The target was an HNH endonuclease from Cyanophyceae, and the sequence used may represent a single domain of it.

Target sequence: MPMQRERYPDDWDAIALQIKTEAGWKCQECGRECRRSGETLSDFIDRVVTETPSQLLDEIIDKPARFILTVAHLNHIPEDCRRENLKALCSVCHCRYDLKAMARKKRLKREYHGQQRLFDLDN

Starting design, a 63-residue minibinder: DRKRFRILSFVSQYREGDRREFLFDVVDENGKPYDMLLIFKDGLMYINIYYNGRKVYEYVFPQ

Predicted starting complex, target first:
């Protein structure tokens, strides 16, 4: 689903930067180190290469977008930028979080329609 | 289709001006060992693969 930028506050970039900085530029779910604002891929690798397991080094080189820190709205409402609703997540954890929400929404819709259909049949 | 490599270890890094290099020990799908030189220069990322000191593969990506 395309990003609805108009639903975000004008100062969103500043809000997001603060959340990421307070998280120490680490994913608050999986703990992976992420690229800082303005950090090139080579600067990022230089910063983390000696402490990073070889398997994760493969991922940094092969799929560098996975190491970009984003800010998720926990209730999925972009207008709601209260601190308790914001979490710094790498793109992998953010995507996984969004996918879980989509799957739950699908199940709830299915259960509702199933119950509604039973009422209709009995009428 | 591209030949796939796995990093076993980080060996060293080198920096000169805007050129940055990282050297890794790698293996292919069959466990055959190579050296991988990752180079960042002029907005590009180069991956050069060496076997017995000879460059046998090279790849270029935008950063």
């Amino acid at each position: 689903m395309p990003m609805q930028r108009e639903r975000y506050p004008d100062d969103w970039d500043a809000i997001a930067l603060q959340i990421k900085t307070e998280a120490g530029w680490k994913c608050q779910e999986c703990g992976r180190e992420c690229r800082r604002s303005g950090e090139t891929l080579s600067d990022f690798i230089d910063r983390v290469v000696t402490e990073t397991p070889s398997q994760l080094l493969d991922e940094i080189i092969d799929k560098p977008a996975r190491f970009i820190l984003t800010v998720a709205h926990l209730n999925h409402i972009p207008e709601d930028c209260r601190r308790e609703n914001l979490k710094a997540l790498c793109s992998v954890c953010h995507c996984r979080y969004d996918l879980k929400a989509m799957a739950r929404k699908k199940r709830l819709k299915r259960e509702y329609h199933g119950q509604q259909r039973l009422f209709d049949l009995d009428n | 289709d591209r030949k796939r490599f796995r990093i076993l270890s980080f060996v060293s890094q080198y920096r000169e001006g805007d050129r940055r290099e990282f050297l890794f020990d790698v293996v292919d799908e069959n466990g055959k060992p190579y050296d991988m030189l990752l180079i960042f220069k002029d907005g590009l990322m180069y991956i050069n693969i060496y076997y017995n000191g000879r460059k046998v593969y090279e790849y270029v990506f935008p950063q």

The site was a helical surface of the target, where nonpolar L41, I45, V49, L57 and I61 lay among polar S42, T50 and S54 and acidic D43, D46 and D58. The binder faced it with its β-strands. Each change was made on the best design so far, called the template. All structures and effects on binding described here were computed, and none was tested by experiment.

## Design 1: F22V

F22V, in binder strand 2, came out far behind the starting design in the prediction. F22 had rested against target I45 and D46, whereas the valine variant could not be placed reliably on the target. A short, branched side chain probably could not cover the surface that the ring had reached.

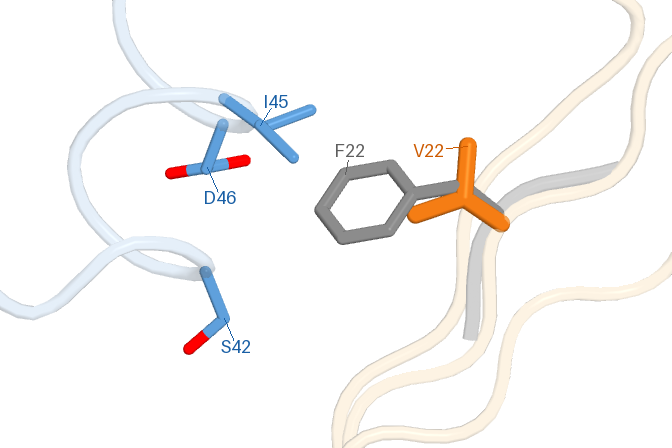
F22V laid onto the template's pose, with the old side chain gray, the new one orange, and target S42, I45 and D46 blue. Throughout, dashed lines are the polar contacts of just the one model drawn; the text follows the consensus of the predictions, so the two can differ.

## Design 2: R6M

R6M, in strand 1, was expected to hurt badly. Binder R6 had only grazed target D58, yet with methionine the binding arrangement became uncertain. Losing a positive charge near an acidic surface may have mattered, but so faint a contact did not explain the size of the drop.

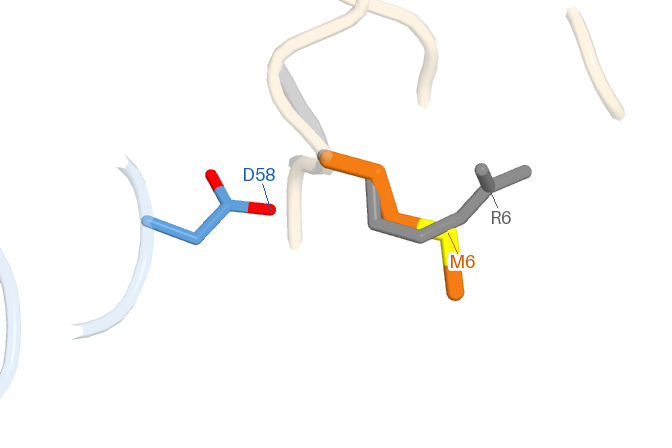
R6M overlaid on the template's pose beside target D58.

## Design 3: R20A

With R20A in strand 2, the design was far less likely to bind, by the model. R20 had lain against target S42, hydrogen-bonded to its backbone and formed a salt bridge with target D43. Alanine has neither the reach nor the polar group for these interactions, which may be why no dependable complex emerged.

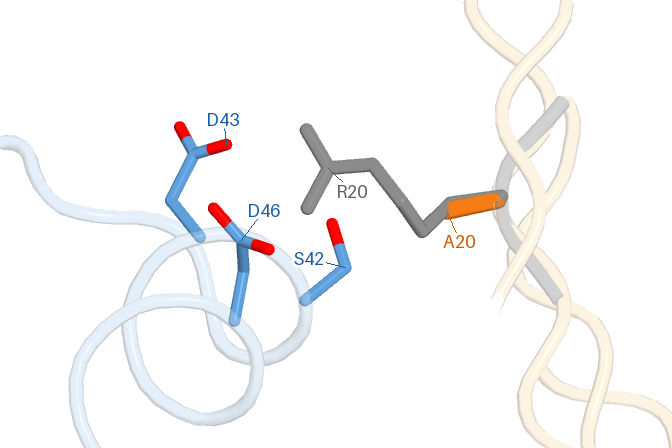
R20A in the template's pose, with target S42, D43 and D46.

## Design 4: R20M

R20M also fell far behind in the prediction. Arginine's links to target S42 and D43 gave way to an uncertain placement of the binder. Methionine is long and flexible but uncharged, and its side chain cannot donate hydrogen bonds, so length alone appeared insufficient here.

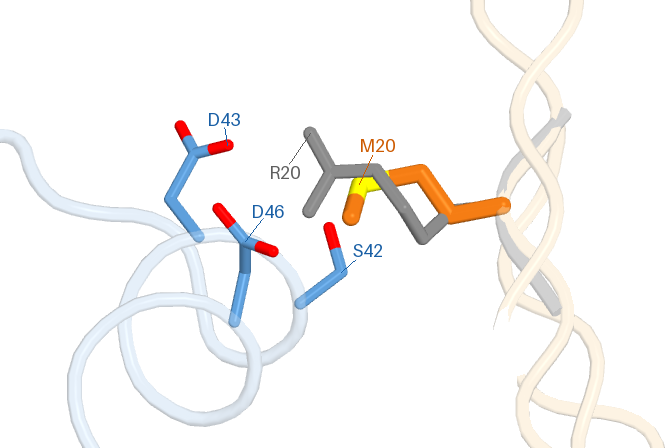
R20M laid onto the template's pose near target S42, D43 and D46.

## Design 5: F22R

F22R was expected to hurt severely. The ring that had covered target I45 and D46 was gone, and no clear binding mode remained. Arginine might in principle have paired with the aspartate, but a flexible, charged side chain was probably a poor neighbor for the isoleucine.

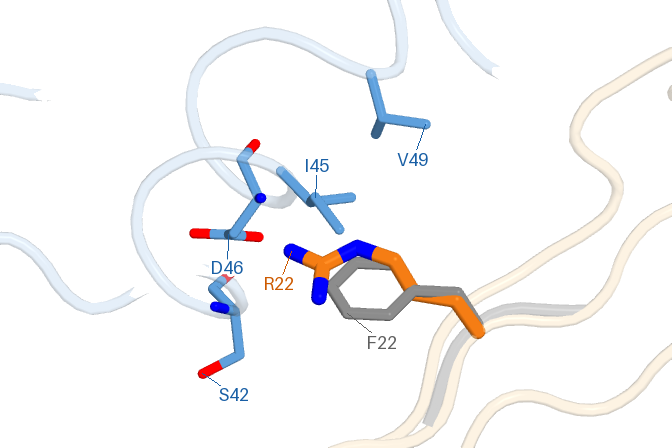
F22R overlaid on the template's pose, with target S42, I45, D46 and V49.

## Design 6: F24L

The prediction put F24L, in strand 2, far behind the template. F24 had packed against target V49 and I61, while the leucine variant had no trustworthy placement. Because leucine is also hydrophobic, the result suggested that this patch needed the ring's size or flat shape as well.

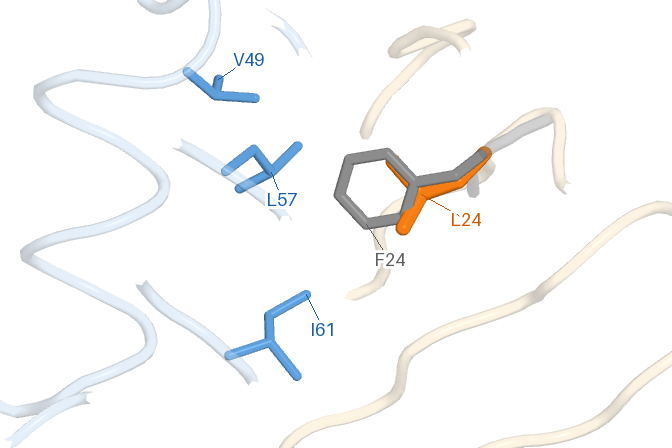
F24L with target V49, L57 and I61.

## Design 7: R20N

R20N made binding much less likely, by the model. The binder no longer settled convincingly where R20 had engaged target S42 and D43. Asparagine can donate hydrogen bonds, but it is neutral and much shorter, so it probably could not reproduce either the backbone bond or the attraction to the aspartate.

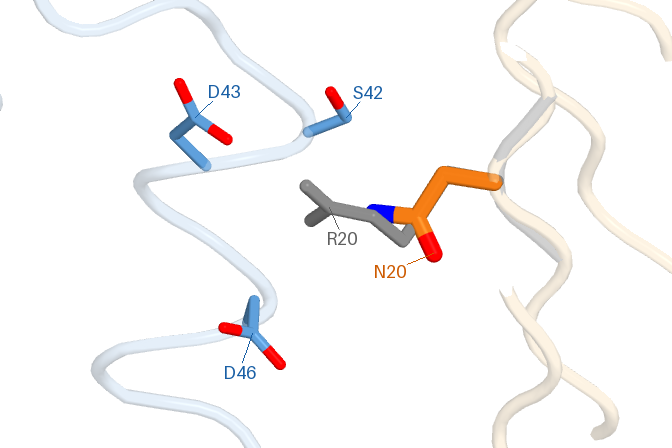
R20N placed in the template's pose beside target S42, D43 and D46.

## Design 8: R20Y

R20Y came out far behind in the prediction, and the starting design remained the template. No reliable interface replaced the one in which arginine held target S42 and D43. Small, nonpolar, amide and aromatic replacements had now all fared poorly, pointing to arginine's combination of reach, charge and hydrogen bonding.

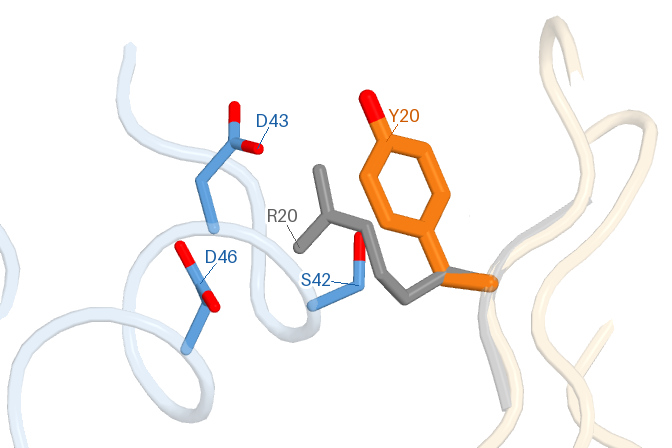
R20Y laid onto the template's pose, with target S42, D43 and D46.

## Design 9: M45F

M45F, in binder strand 4, came out about level in the prediction and was not kept. The methionine had brushed target L41 and I61. Phenylalanine sat more fully against target L41, and elsewhere binder R2 gained a salt bridge with target D62. These added contacts brought no clear overall benefit.

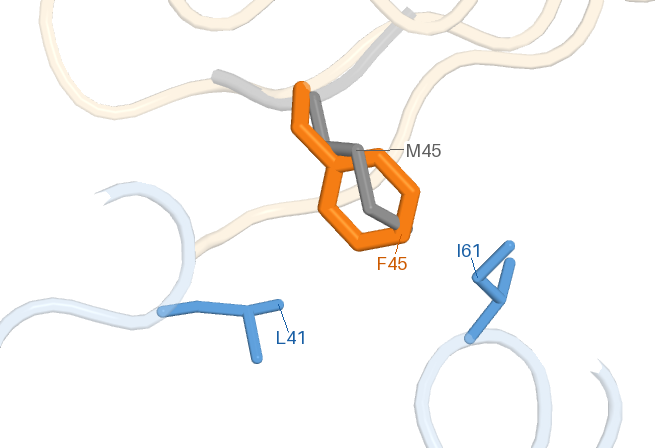
Binder M45F beside target L41 and I61.

## Design 10: K32Q

K32Q, in strand 3, came out ahead in the prediction and became the new template. Neither lysine nor glutamine made a lasting contact with the target, so the contacts did not explain the gain. Removing the positive charge may have acted indirectly, through the binder's own structure or electrostatics.

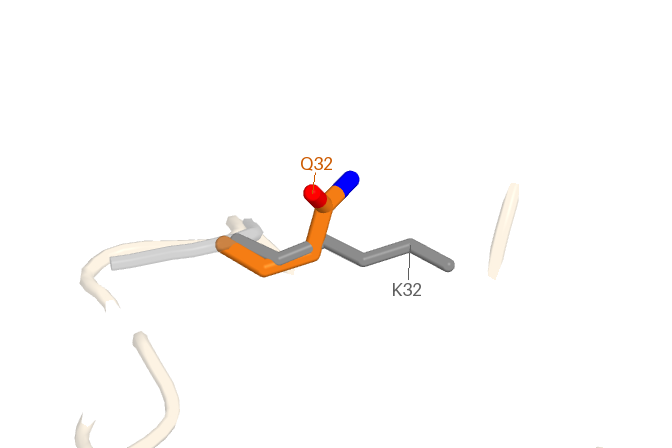
K32Q, with no target residue near enough to be drawn.

## Design 11: F40L

On the K32Q template, F40L was expected to hurt greatly. From strand 3, F40 had covered target L41, S42 and I45; with leucine, the binder's position was in doubt. As at binder position 24, a smaller aliphatic side chain seemed unable to stand in for a broad ring.

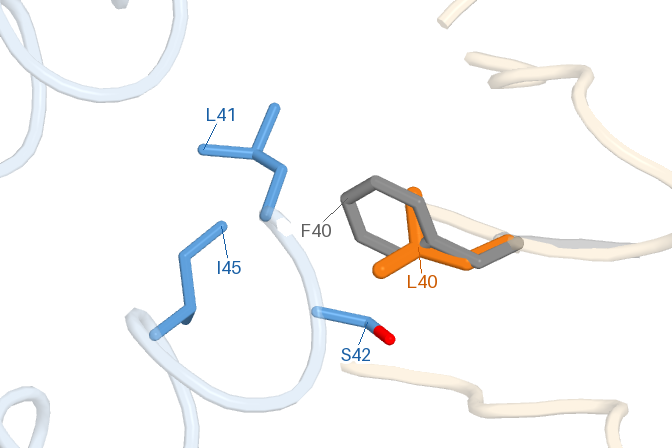
F40L overlaid on the template's pose near target L41, S42 and I45.

## Design 12: F22V

F22V, now made with K32Q present, again left the design far less likely to bind, by the model. The ring's packing against target I45 and D46 was replaced by an ill-defined complex. Whatever Q32 contributed to the binder, it did not make up for this loss.

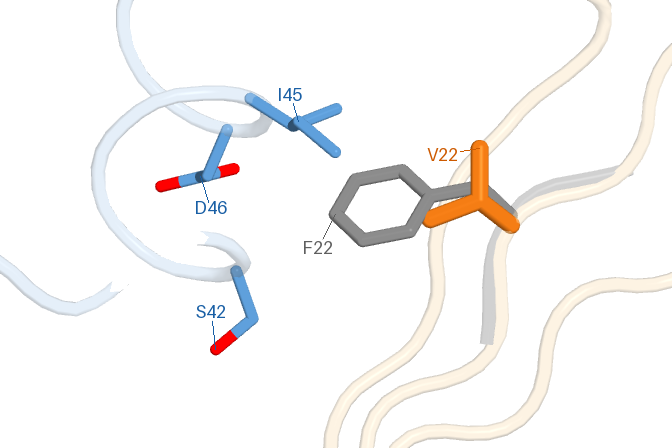
F22V laid onto the K32Q template's pose, with target S42, I45 and D46.

## Design 13: I7A

I7A, in strand 1, landed far behind in the prediction. In the template, I7 had nestled against target S54, L57 and D58, and its backbone had hydrogen-bonded to S54 and D58. The alanine variant could not be positioned with confidence. Alanine retains the same backbone groups, so the larger side chain probably supplied packing that also held the strand in place for those bonds.

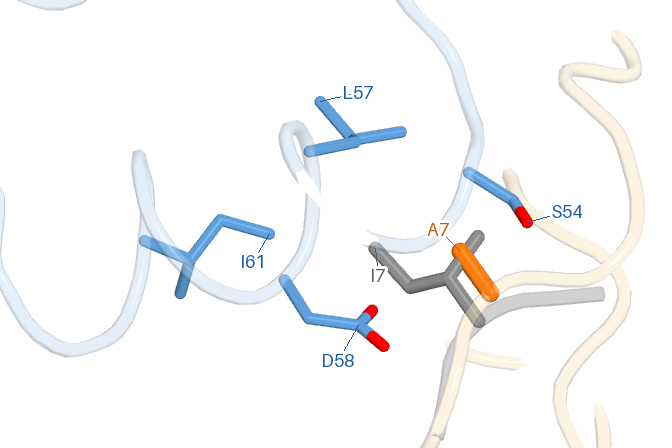
I7A with target S54, L57, D58 and I61.

## Design 14: F40Y

By the model, F40Y made binding far less likely. Tyrosine kept the ring that had met target L41, S42 and I45, yet gave no convincing complex. Its hydroxyl may have been crowded, or buried without a partner. Together with F40L, this suggested a close fit to phenylalanine.

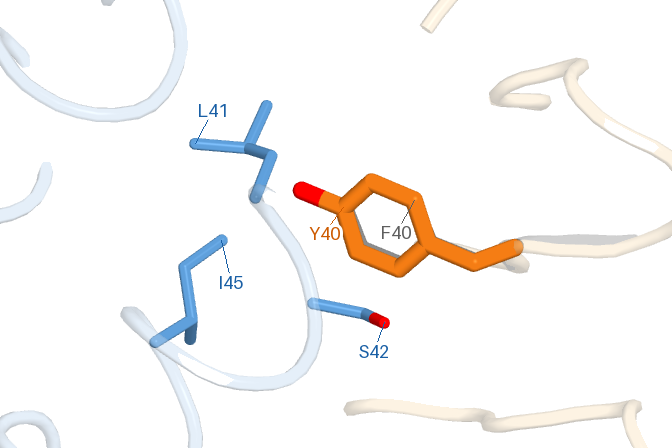
F40Y in the template's pose beside target L41, S42 and I45.

## Design 15: Q13K

Q13K, in strand 1, was expected to help greatly and joined K32Q in the template. Q13 had hydrogen-bonded to target D46. Lysine lay along that residue, hydrogen-bonded to its backbone and formed a salt bridge with its carboxylate, while binder R20 gained packing against target D43. A long, positive side chain probably suited this acidic stretch of helix better than a neutral amide.

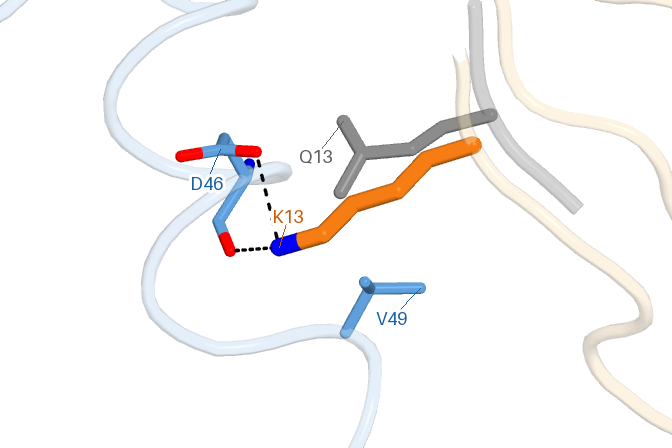
Q13K beside target D46 and V49.

## Design 16: Y14R

Y14R, the next position along strand 1, came out behind the new template in the prediction. Neither side chain touched the target consistently, leaving the loss unexplained by contacts. Tyrosine may have supported the binder's own sheet. Added positive charge was evidently not favored everywhere.

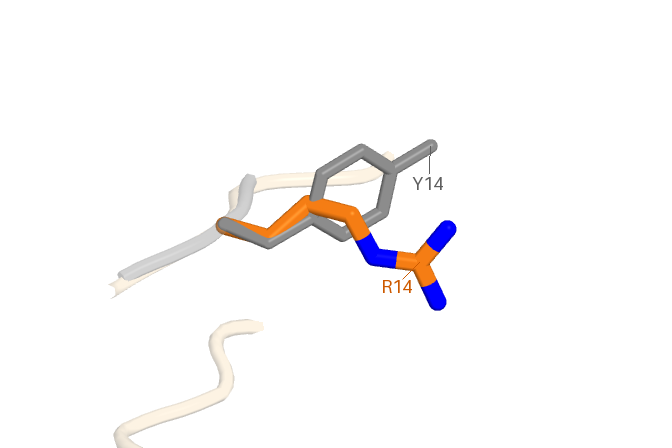
Y14R, with no target residue close enough to appear.

## Design 17: M36L

M36L, in strand 3, was expected to make little difference, and the template was retained. Methionine had made only glancing contact with target I61, and leucine made none that persisted. That marginal contact probably contributed little.

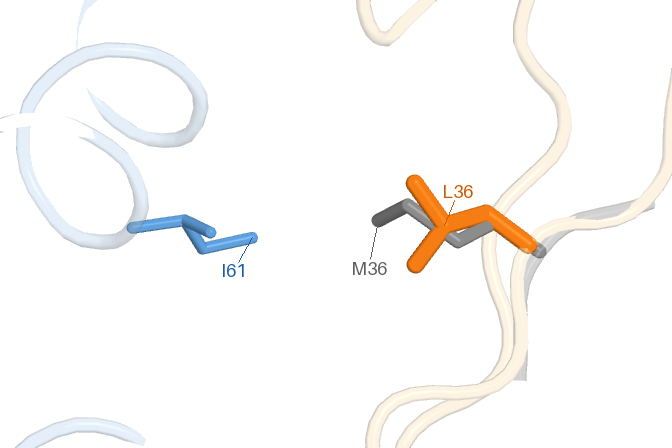
M36L near target I61.

## Design 18: R2N

R2N, in a loop at the binder's N terminus, left the design about as likely to bind, by the model, and was not carried forward. Neither residue held a stable contact with the target. The salt bridge to target D62 seen with M45F was absent from this template, so there was apparently little to lose.

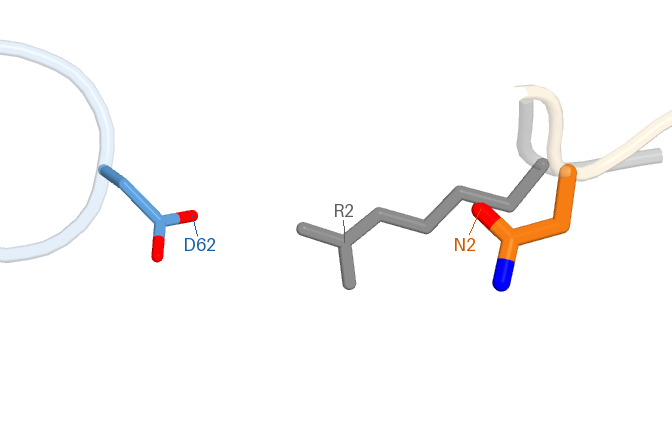
R2N with target D62.

## Design 19: F22M

F22M came out far behind in the prediction. Where phenylalanine had lain over target I45 and D46, methionine yielded no well-defined binding mode, despite being nonpolar and fairly large. Taken with valine and arginine, it suggested that the ring's flat, rigid surface was what mattered.

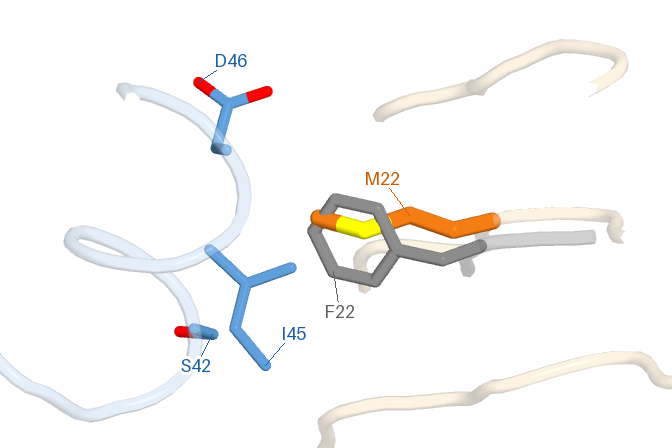
F22M beside target S42, I45 and D46.

## The resulting binder

The best design was design 15, carrying K32Q+Q13K. It came out far ahead of the starting design in the prediction, with a confidently modeled interface.

Final sequence: DRKRFRILSFVSKYREGDRREFLFDVVDENGQPYDMLLIFKDGLMYINIYYNGRKVYEYVFPQ

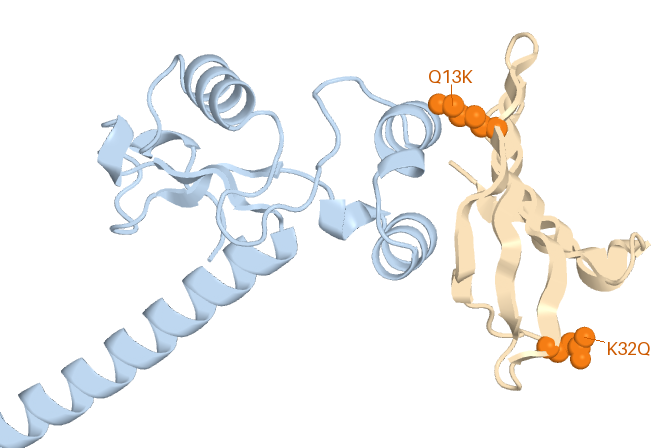
The final complex, with the target pale blue, the binder pale orange and the side chains changed by K32Q+Q13K as orange spheres.

## What the target wanted from a binder

The predictions favored a sheet that laid large nonpolar side chains across the target's helices. Binder F22 covered target I45 and D46, binder F24 met target V49 and I61, and binder F40 met target L41, S42 and I45. Phenylalanine was preferred to every replacement tried at these positions. Binder I7 appeared to need its bulk against target L57 and D58, alongside its backbone hydrogen bonds. Binder F10, on target V49 and T50, and binder L38, on target I61, completed this face, although neither was varied.

At the acidic part of the site, the predictions favored long, positive side chains with a partner in reach: binder R20 for target D43 and the S42 backbone, and binder K13 for target D46. They also preferred glutamine to lysine at binder position 32, away from the interface, for no evident reason.

The changes to avoid, by the model, were shrinking binder I7, exchanging F22, F24 or F40 for a nonaromatic residue, adding a hydroxyl to F40, and replacing R20 with a neutral residue. R6M and Y14R were also disfavored, so a binder position with little or no target contact was not necessarily free to change.